Mutations in a minibinder against adenine phosphoribosyltransferase

The target was adenine phosphoribosyltransferase from Nitrososphaerales.

Target sequence: MEIQKDAIKPRQNVLIADDLIATGGSAIAAAHLIEKLGGIVAGFAFVIELANLNGANRLRTLGYNVQSLVVYK

Starting binder sequence: PLWHPYEVNGRSILARMSSKDPERRKAFKAFVDVLIEALGDKSVDDPESVKERIKKRMPNLSDEQLKKFVKIILDFKKAQ

Computed backbone of the complex, before any changes:
């Protein structure tokens, strides 16, 4: 995963948006990097969730606000 | 795939699109455009105003999907 260091300012609220959430690995990595840079993850917004792969639930278990527009089981 | 930052009213949206399907890319662009507009406009703070912004860019959502996106936007406007 690749995010420019200067794209995130300390204590900045960041909404993470992606087309699809499957296993959650990329989303978790993005959240951790934002937090390491001093940002605050306000939540995740996805268009599509593949619920059977549990990525959204992994994020919720870690304490993040996660919302998806369309959920496939 | 790169994450693209958008600065919105003191908040940041970090968006990534990995799909190569043209229809999914178009839908995601509309999704992000609604987020940017709604989170960036303080006058868009009630369900009816949020619905109107969503329907302008995504007129084909089902009623259930529309209600869900309204909730997504309002929840994030309340977050710090």

All structures and binding outcomes described here were predicted by computation, not measured.

1. The first round applied Phe28Leu + Asp75Ser to the starting binder, the initial baseline. Phe28 (helix 1) had packed against target Ala17, Asp18, Asp19 and Val47; Asp75 (helix 3) had grazed target Gln67. The variant was predicted to be neutral for binding. Leu28 retained only the aspartate contacts, suggesting that the full ring was dispensable.

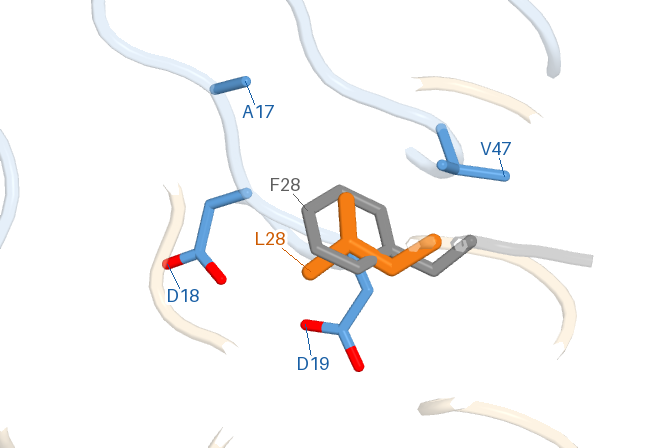
Phe28Leu beside target Ala17, Asp18, Asp19 and Val47, with the old side chain gray, the new one orange and target residues blue. Dashes in these pictures mark polar contacts in a single prediction; the description keeps to bonds found in a majority of the models.

2. Leu14Tyr + Arg16Asn altered strand 2, where Leu14 had contacted target Ile3, Val14 and Ile34, and Arg16 had formed a salt bridge with target Asp18. Carrying both, the binder formed a predicted interaction that matched the baseline's. Backbone pairing with target Leu15 and Ala17 survived, and Asn16 hydrogen-bonded to Asp18, perhaps compensating for the lost charge.

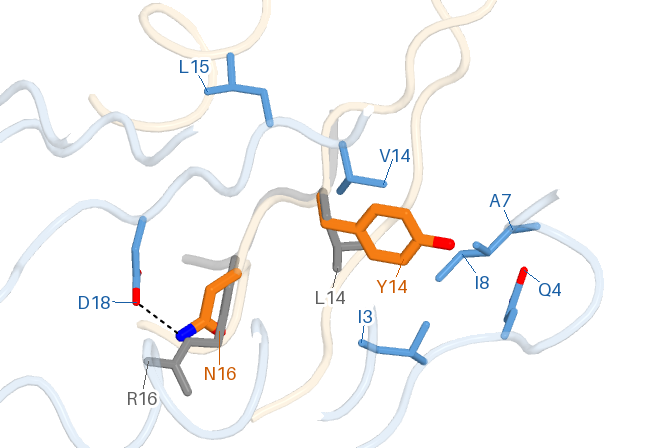
Leu14Tyr + Arg16Asn near target Ile3, Ile8, Val14 and Asp18.

3. Trp3Phe + Leu35Val + Gln65Met + Phe76Val followed. Loop residue Trp3 had touched target Met1, Ile3, Ile16 and Ala30. Leu35 (helix 1) and Phe76 (helix 3) had shared target Leu15, while Gln65 had brushed target Leu69. Given these mutations, the model expected greatly diminished binding. Met65 gained packing, but Phe3 lost target Met1, Val76 lost target Ala42, and Val35 scarcely reached Leu15. Thinner hydrophobic cover around Leu15 was one plausible cause.

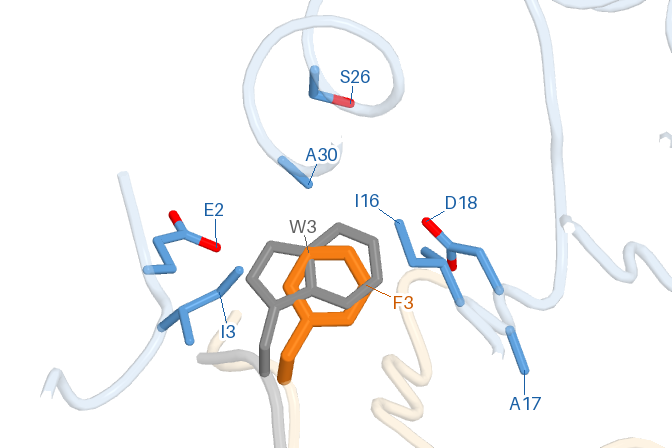
Trp3Phe near target Ile3, Ile16 and Ala30.

4. Arg24Tyr + Ile72Met replaced a helix 1 arginine that paired with target Asp19 and a helix 3 isoleucine resting on target Ala45 and Gln67. The predicted verdict was destabilizing for binding. Met72 lay against target Gln67 and Ser68, whereas Tyr24 found no lasting partner, making the lost salt bridge a likely contributor.

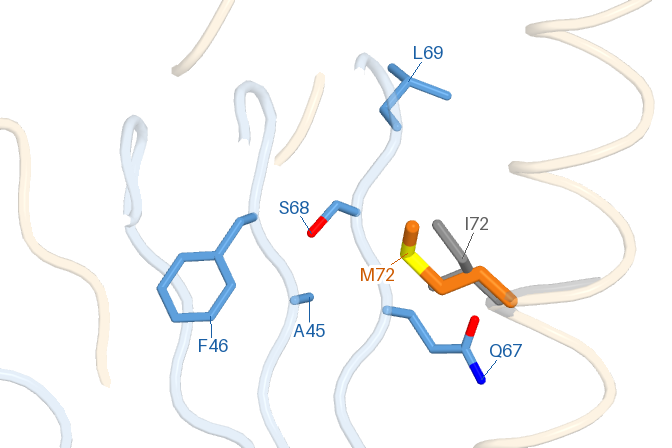
Ile72Met near target Ala45, Gln67 and Ser68.

5. Arg11Met + Leu61Glu changed peripheral residues: Arg11 (strand 2) had skimmed target Gln12 and Asn13, and Leu61 (loop) target Leu69. The resulting interaction was predicted to be weaker than the baseline's. Met11 packed against Asn13, Glu61 made no stable contact, and binder Arg24 lost its salt bridge, so the cost may have been indirect.

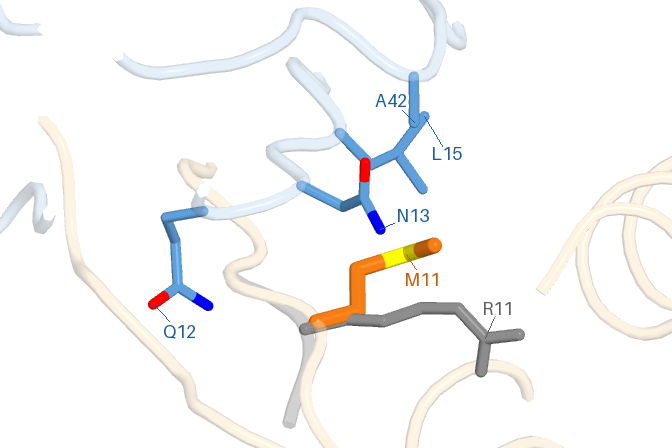
Arg11Met near target Gln12 and Asn13.

6. Arg11Tyr + Phe69Val + Asp75Glu + Phe76Leu mainly concerned helix 3, where Phe69 had contacted target Leu69, and Phe76 target Leu15 and Ala42. The model expected diminished binding. Val69 and Leu76 kept those partners, Tyr11 met target Asn13, and Glu75 hydrogen-bonded to target Asn65. The contacts did not explain the decline, although smaller side chains may have buried less surface.

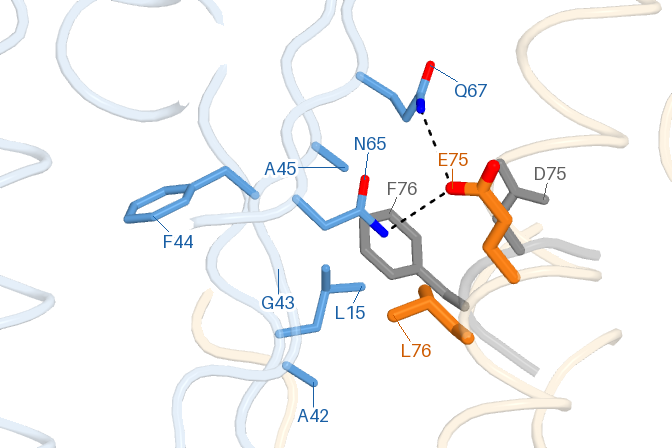
Phe76Leu + Asp75Glu near target Leu15, Ala42, Asn65 and Gln67.

7. Trp3Asn + Ser12Tyr + Ile13Ala + Arg16Thr changed the loop tryptophan and strand 2, where Ser12 had paired with the backbone of target Asn13 and Leu15, and Arg16 with target Ala17. The computed verdict was neutral for binding. The binder shifted: Ala13 took over the pairing of Ser12, while Asn3 and Thr16 made only glancing contact. New packing by binder Leu2 and Pro5 may have offset the losses.

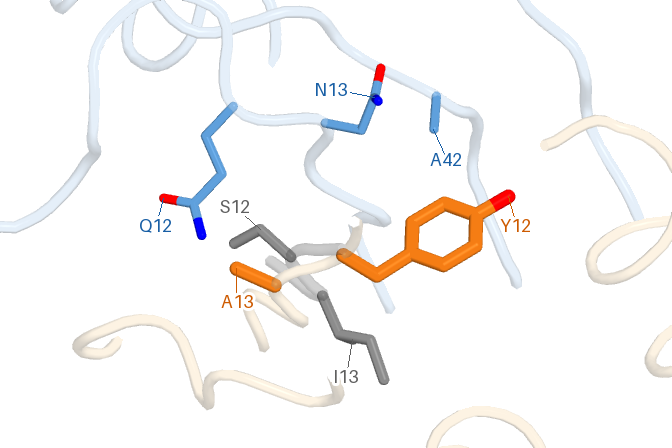
Ser12Tyr + Ile13Ala near target Gln12, Asn13 and Ala42, with the old binder laid onto the new pose.

8. Leu14Phe + Ser19Pro + Phe31Ala + Phe76Ala came next. Phe31 (helix 1) had lain against target Ala45, Phe46, Val47 and Leu69; Leu14 and Phe76 had engaged target Leu15, and loop residue Ser19 had grazed target Asp19. Carrying these mutations, the binder formed a weaker modelled interaction than the baseline. Pro19 packed against Asp19, but both alanines largely left the interface and Phe14 lost its backbone pairing. Any of these losses could have contributed.

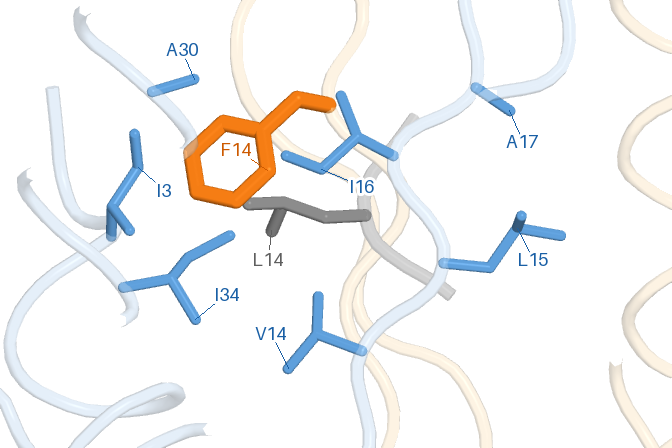
Leu14Phe near target Ile3, Val14 and Ile34.

9. Leu2Phe + Ile72Ala replaced a loop residue touching target Glu2 and the isoleucine on target Ala45 and Gln67. Given this pair, the model expected essentially unaltered binding. Phe2 kept Glu2 and Ala72 kept Gln67, suggesting that position 72 needed little bulk.

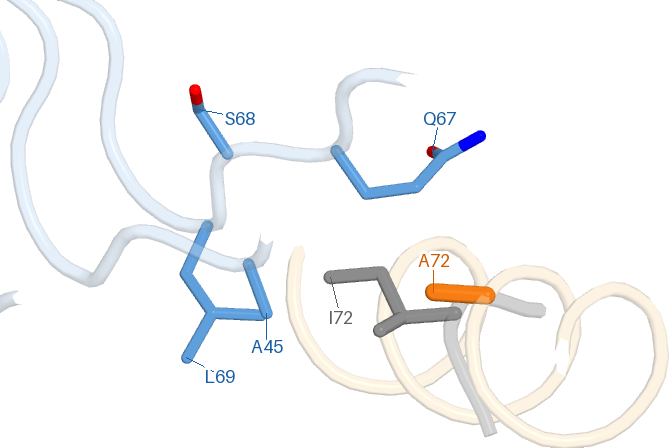
Ile72Ala near target Ala45 and Gln67.

10. Phe28Asn + Gln65Phe + Asp75Arg + Phe76Thr exchanged the rings over target Ala17 and Leu15, along with marginal helix 3 residues. The variant was predicted to be strongly destabilizing for binding. Phe65 spread across target Gln67, Ser68 and Leu69, but Asn28 lost target Ala17 and Asp18, and Thr76 left Leu15. The polar replacements probably covered the hydrophobic surface poorly.

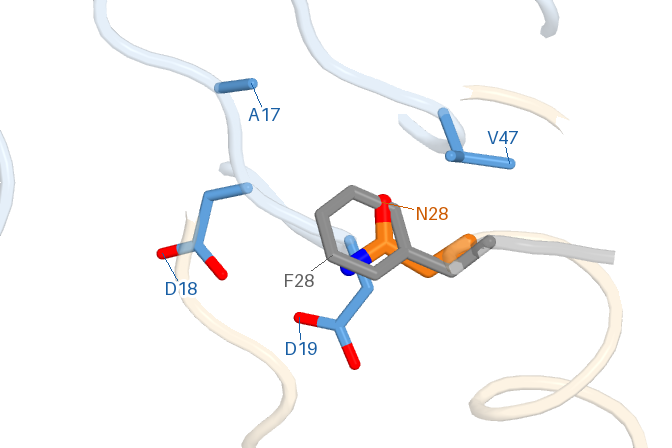
Phe28Asn near target Ala17, Asp18, Asp19 and Val47.

11. Leu2Phe + Ile13Thr + Arg24Leu + Phe76Val involved residues that had touched target Glu2, Leu15 (lightly), Asp19 and Ala42, respectively. The binder's predicted interaction was weaker than the baseline's. Leu24 packed against target Asp19, Val47 and Ile48 without a salt bridge, and Val76 reached only Leu15. The added packing apparently did not repay the loss of the charge and the ring.

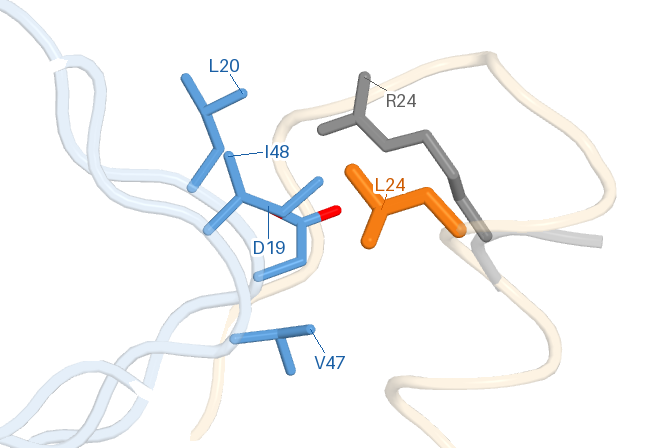
Arg24Leu near target Asp19, Val47 and Ile48.

12. Ser12Leu + Asp75Gln replaced the strand 2 serine beside target Gln12 and Val14 and the aspartate grazing target Gln67. The model expected improved binding, and this variant became the baseline. Leu12 preserved the backbone pairing and also reached target Ile8, while Gln75 remained marginal. Greater hydrophobic burial beside the paired strands was a plausible reason, although neither mutation was tested alone.

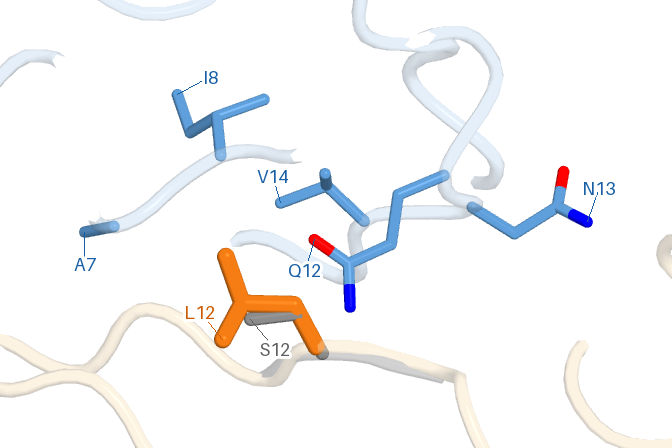
Ser12Leu near target Ile8, Gln12 and Val14.

13. Pro1Ser + Arg11Val + Ser18Arg + Leu35Phe was built on that baseline. Pro1 and Arg11 had made little or no contact, loop residue Ser18 had hydrogen-bonded to target Asp18, and Leu35 had touched target Leu15. The predicted verdict was stabilizing for binding, and all four mutations were carried forward. Arg18 formed a salt bridge with Asp18 and bonded to the backbone of target Leu20, Phe35 spanned target Leu15 and Ala45, and Val11 met target Asn13. Charge pairing and fuller packing may both have helped.

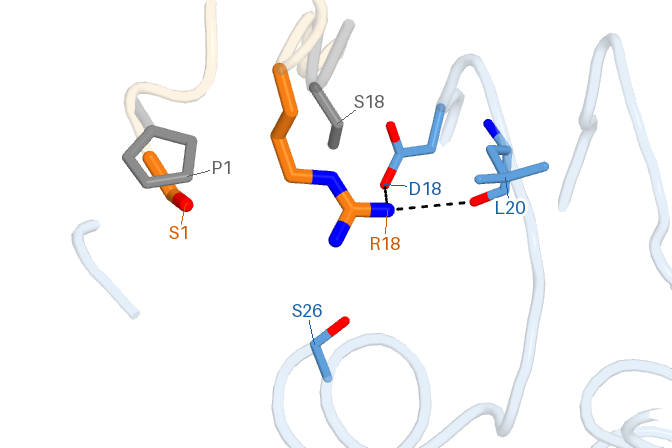
Ser18Arg + Pro1Ser, with target Asp18, Leu20 and Ser26.

14. Ile13Thr + Leu61Ala + Lys68Asp + Ile72Val followed. Lys68 (helix 3) had bonded to the backbone of target Ser68 and rested on target Leu69, which Leu61 grazed; Ile13 and Ile72 had touched target Leu15 and Gln67, respectively. Carrying these mutations, the binder formed a far weaker predicted interaction than the baseline. Thr13 and Val72 kept their partners, but Asp68 lost the hydrogen bond and binder Arg24 its salt bridge. Aspartate's inability to donate that bond may have contributed.

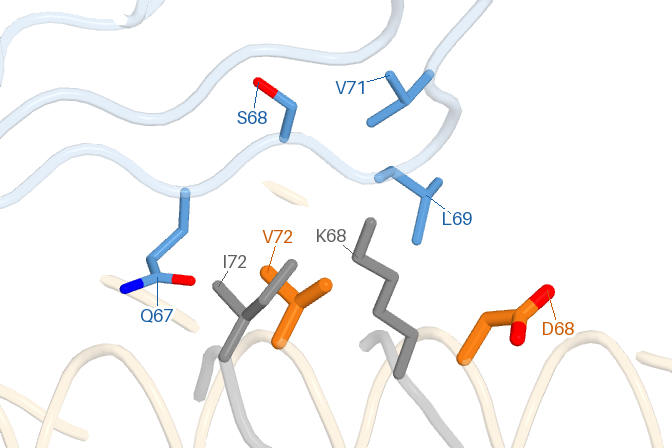
Ile72Val + Lys68Asp near target Gln67, Ser68 and Leu69.

15. Trp3Phe + Leu12Gln + Phe31Arg + Phe69Leu changed residues whose partners included target Ile16, Val14, Phe46 and Leu69, respectively. Given this set, the model expected greatly diminished binding. Arg31 hydrogen-bonded to the backbone of target Asp18, Ala45 and Phe46, but Gln12 lost Val14 and the salt bridge of binder Arg24 broke. Placing a charge in a hydrophobic site may have cost more than the new bonds returned.

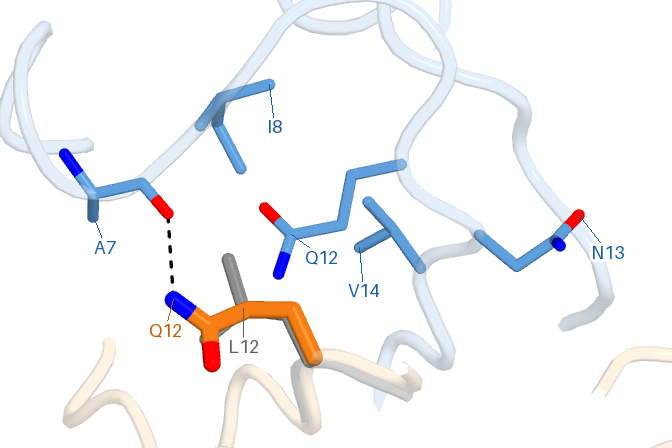
Leu12Gln near target Ala7, Gln12 and Val14.

16. Glu7His + Gln65Asn replaced residues that had only brushed the target, Glu7 (strand 1) at Lys9 and Gln12, and Gln65 (helix 3) at Leu69 and Val70. The variant was computed to be neutral for binding. Both replacements stayed at the fringe, which probably explained the indifference.

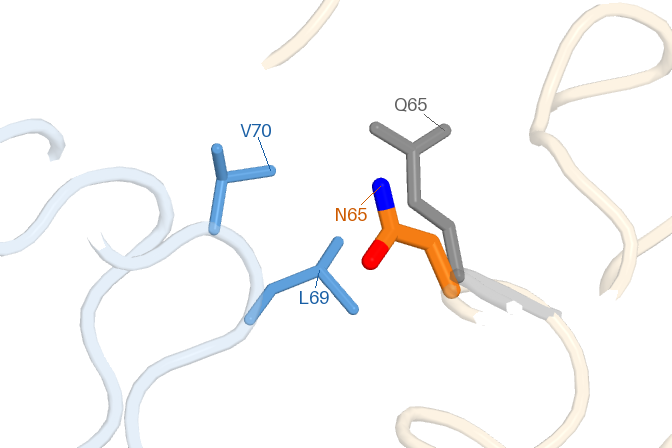
Gln65Asn near target Leu69 and Val70.

17. In Asp33Gly + Val44Ile + Lys67Ala + Gln75Asn, only Gln75 had engaged the target, hydrogen-bonding to its Asn65 and Gln67. The predicted interaction matched the baseline's. Asn75 kept the bond to Asn65 and the others stayed out of contact, so the bond to Gln67 appeared dispensable.

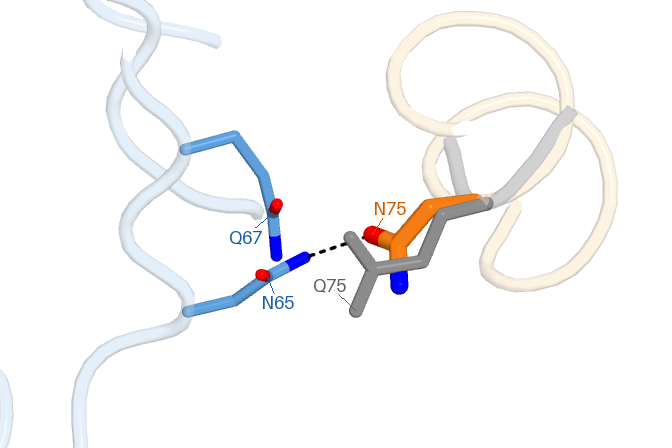
Gln75Asn near target Asn65 and Gln67.

18. Ile13Leu + Phe31Tyr altered the isoleucine on target Leu15 and the ring against target Ala45, Phe46, Val47 and Leu69. The model expected essentially unaltered binding. Both kept their packing, and Tyr31 added a hydrogen bond to the Phe46 backbone. The ring seemed to matter more than the hydroxyl.

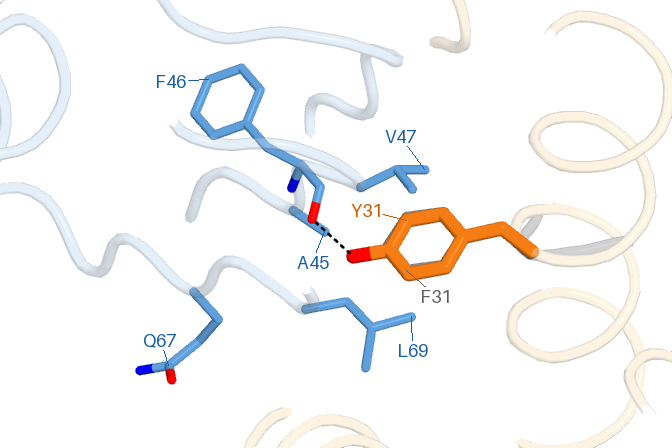
Phe31Tyr near target Ala45, Phe46, Val47 and Leu69.

19. Val11Ile + Leu12Ile + Ile13Lys + Leu14Phe rewrote the part of strand 2 paired with target Asn13, Leu15 and Ala17. The predicted verdict was destabilizing for binding. Phe14 gained packing and Lys13 lay against target Gln12 and Val14, but backbone pairing with Asn13 vanished and that with Leu15 moved to Ile11. Disturbed strand alignment was a likely cause.

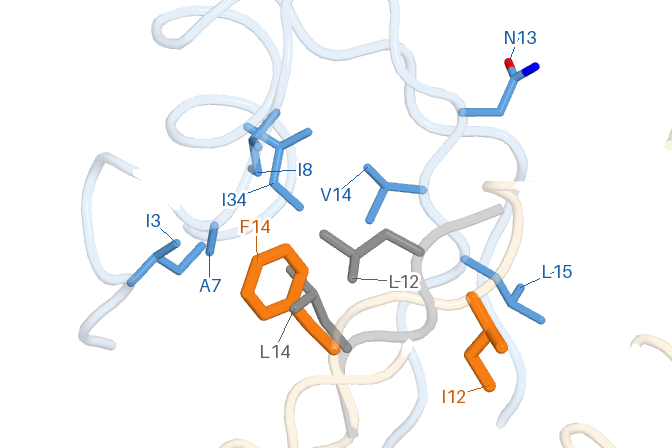
Leu14Phe + Leu12Ile near target Ile3, Ile8, Val14 and Leu15.

The best design was that of round 13, carrying Pro1Ser + Arg11Val + Ser12Leu + Ser18Arg + Leu35Phe + Asp75Gln. Its predicted binding was far better than that of the starting binder, and its interface was modelled with confidence.

Final binder sequence: SLWHPYEVNGVLILARMRSKDPERRKAFKAFVDVFIEALGDKSVDDPESVKERIKKRMPNLSDEQLKKFVKIILQFKKAQ

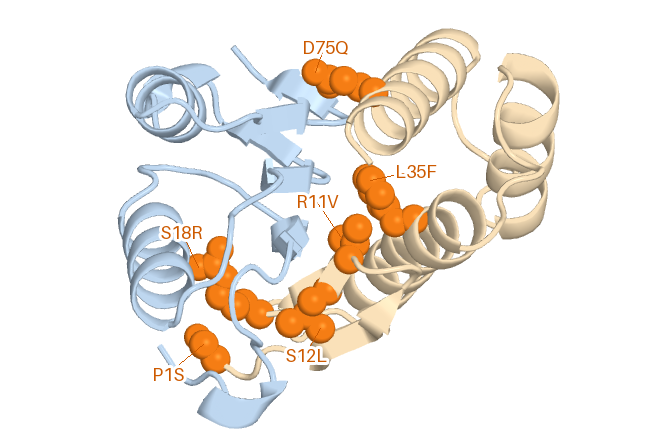
The final complex, with the target pale blue, the binder pale orange and side chains that differ from the start as orange spheres.

Overall, the predictions favored a binder strand paired through positions 12, 14 and 16 with the backbone of target Asn13, Leu15 and Ala17, with leucine at 12. Beside it, they favored aromatic rings at binder positions 31 (phenylalanine or tyrosine), 35 and 76, covering the hydrophobic surface around target Leu15, Ala45 and Leu69. They also favored arginines at 18 and 24 facing target Asp18 and Asp19, and a donor such as lysine at 68 for the backbone of target Ser68. Because mutations came in groups, these assignments remained inferences.

Binder positions 2, 7, 16 and 75 tolerated change, as did 28 with leucine and 72 with alanine. Predicted binding fell in every variant that replaced binder Phe76, removed the ring at 31 or lost the Arg24 salt bridge. The predictions therefore favored avoiding those changes and, on thinner evidence, an acidic residue at 68 or phenylalanine at 14.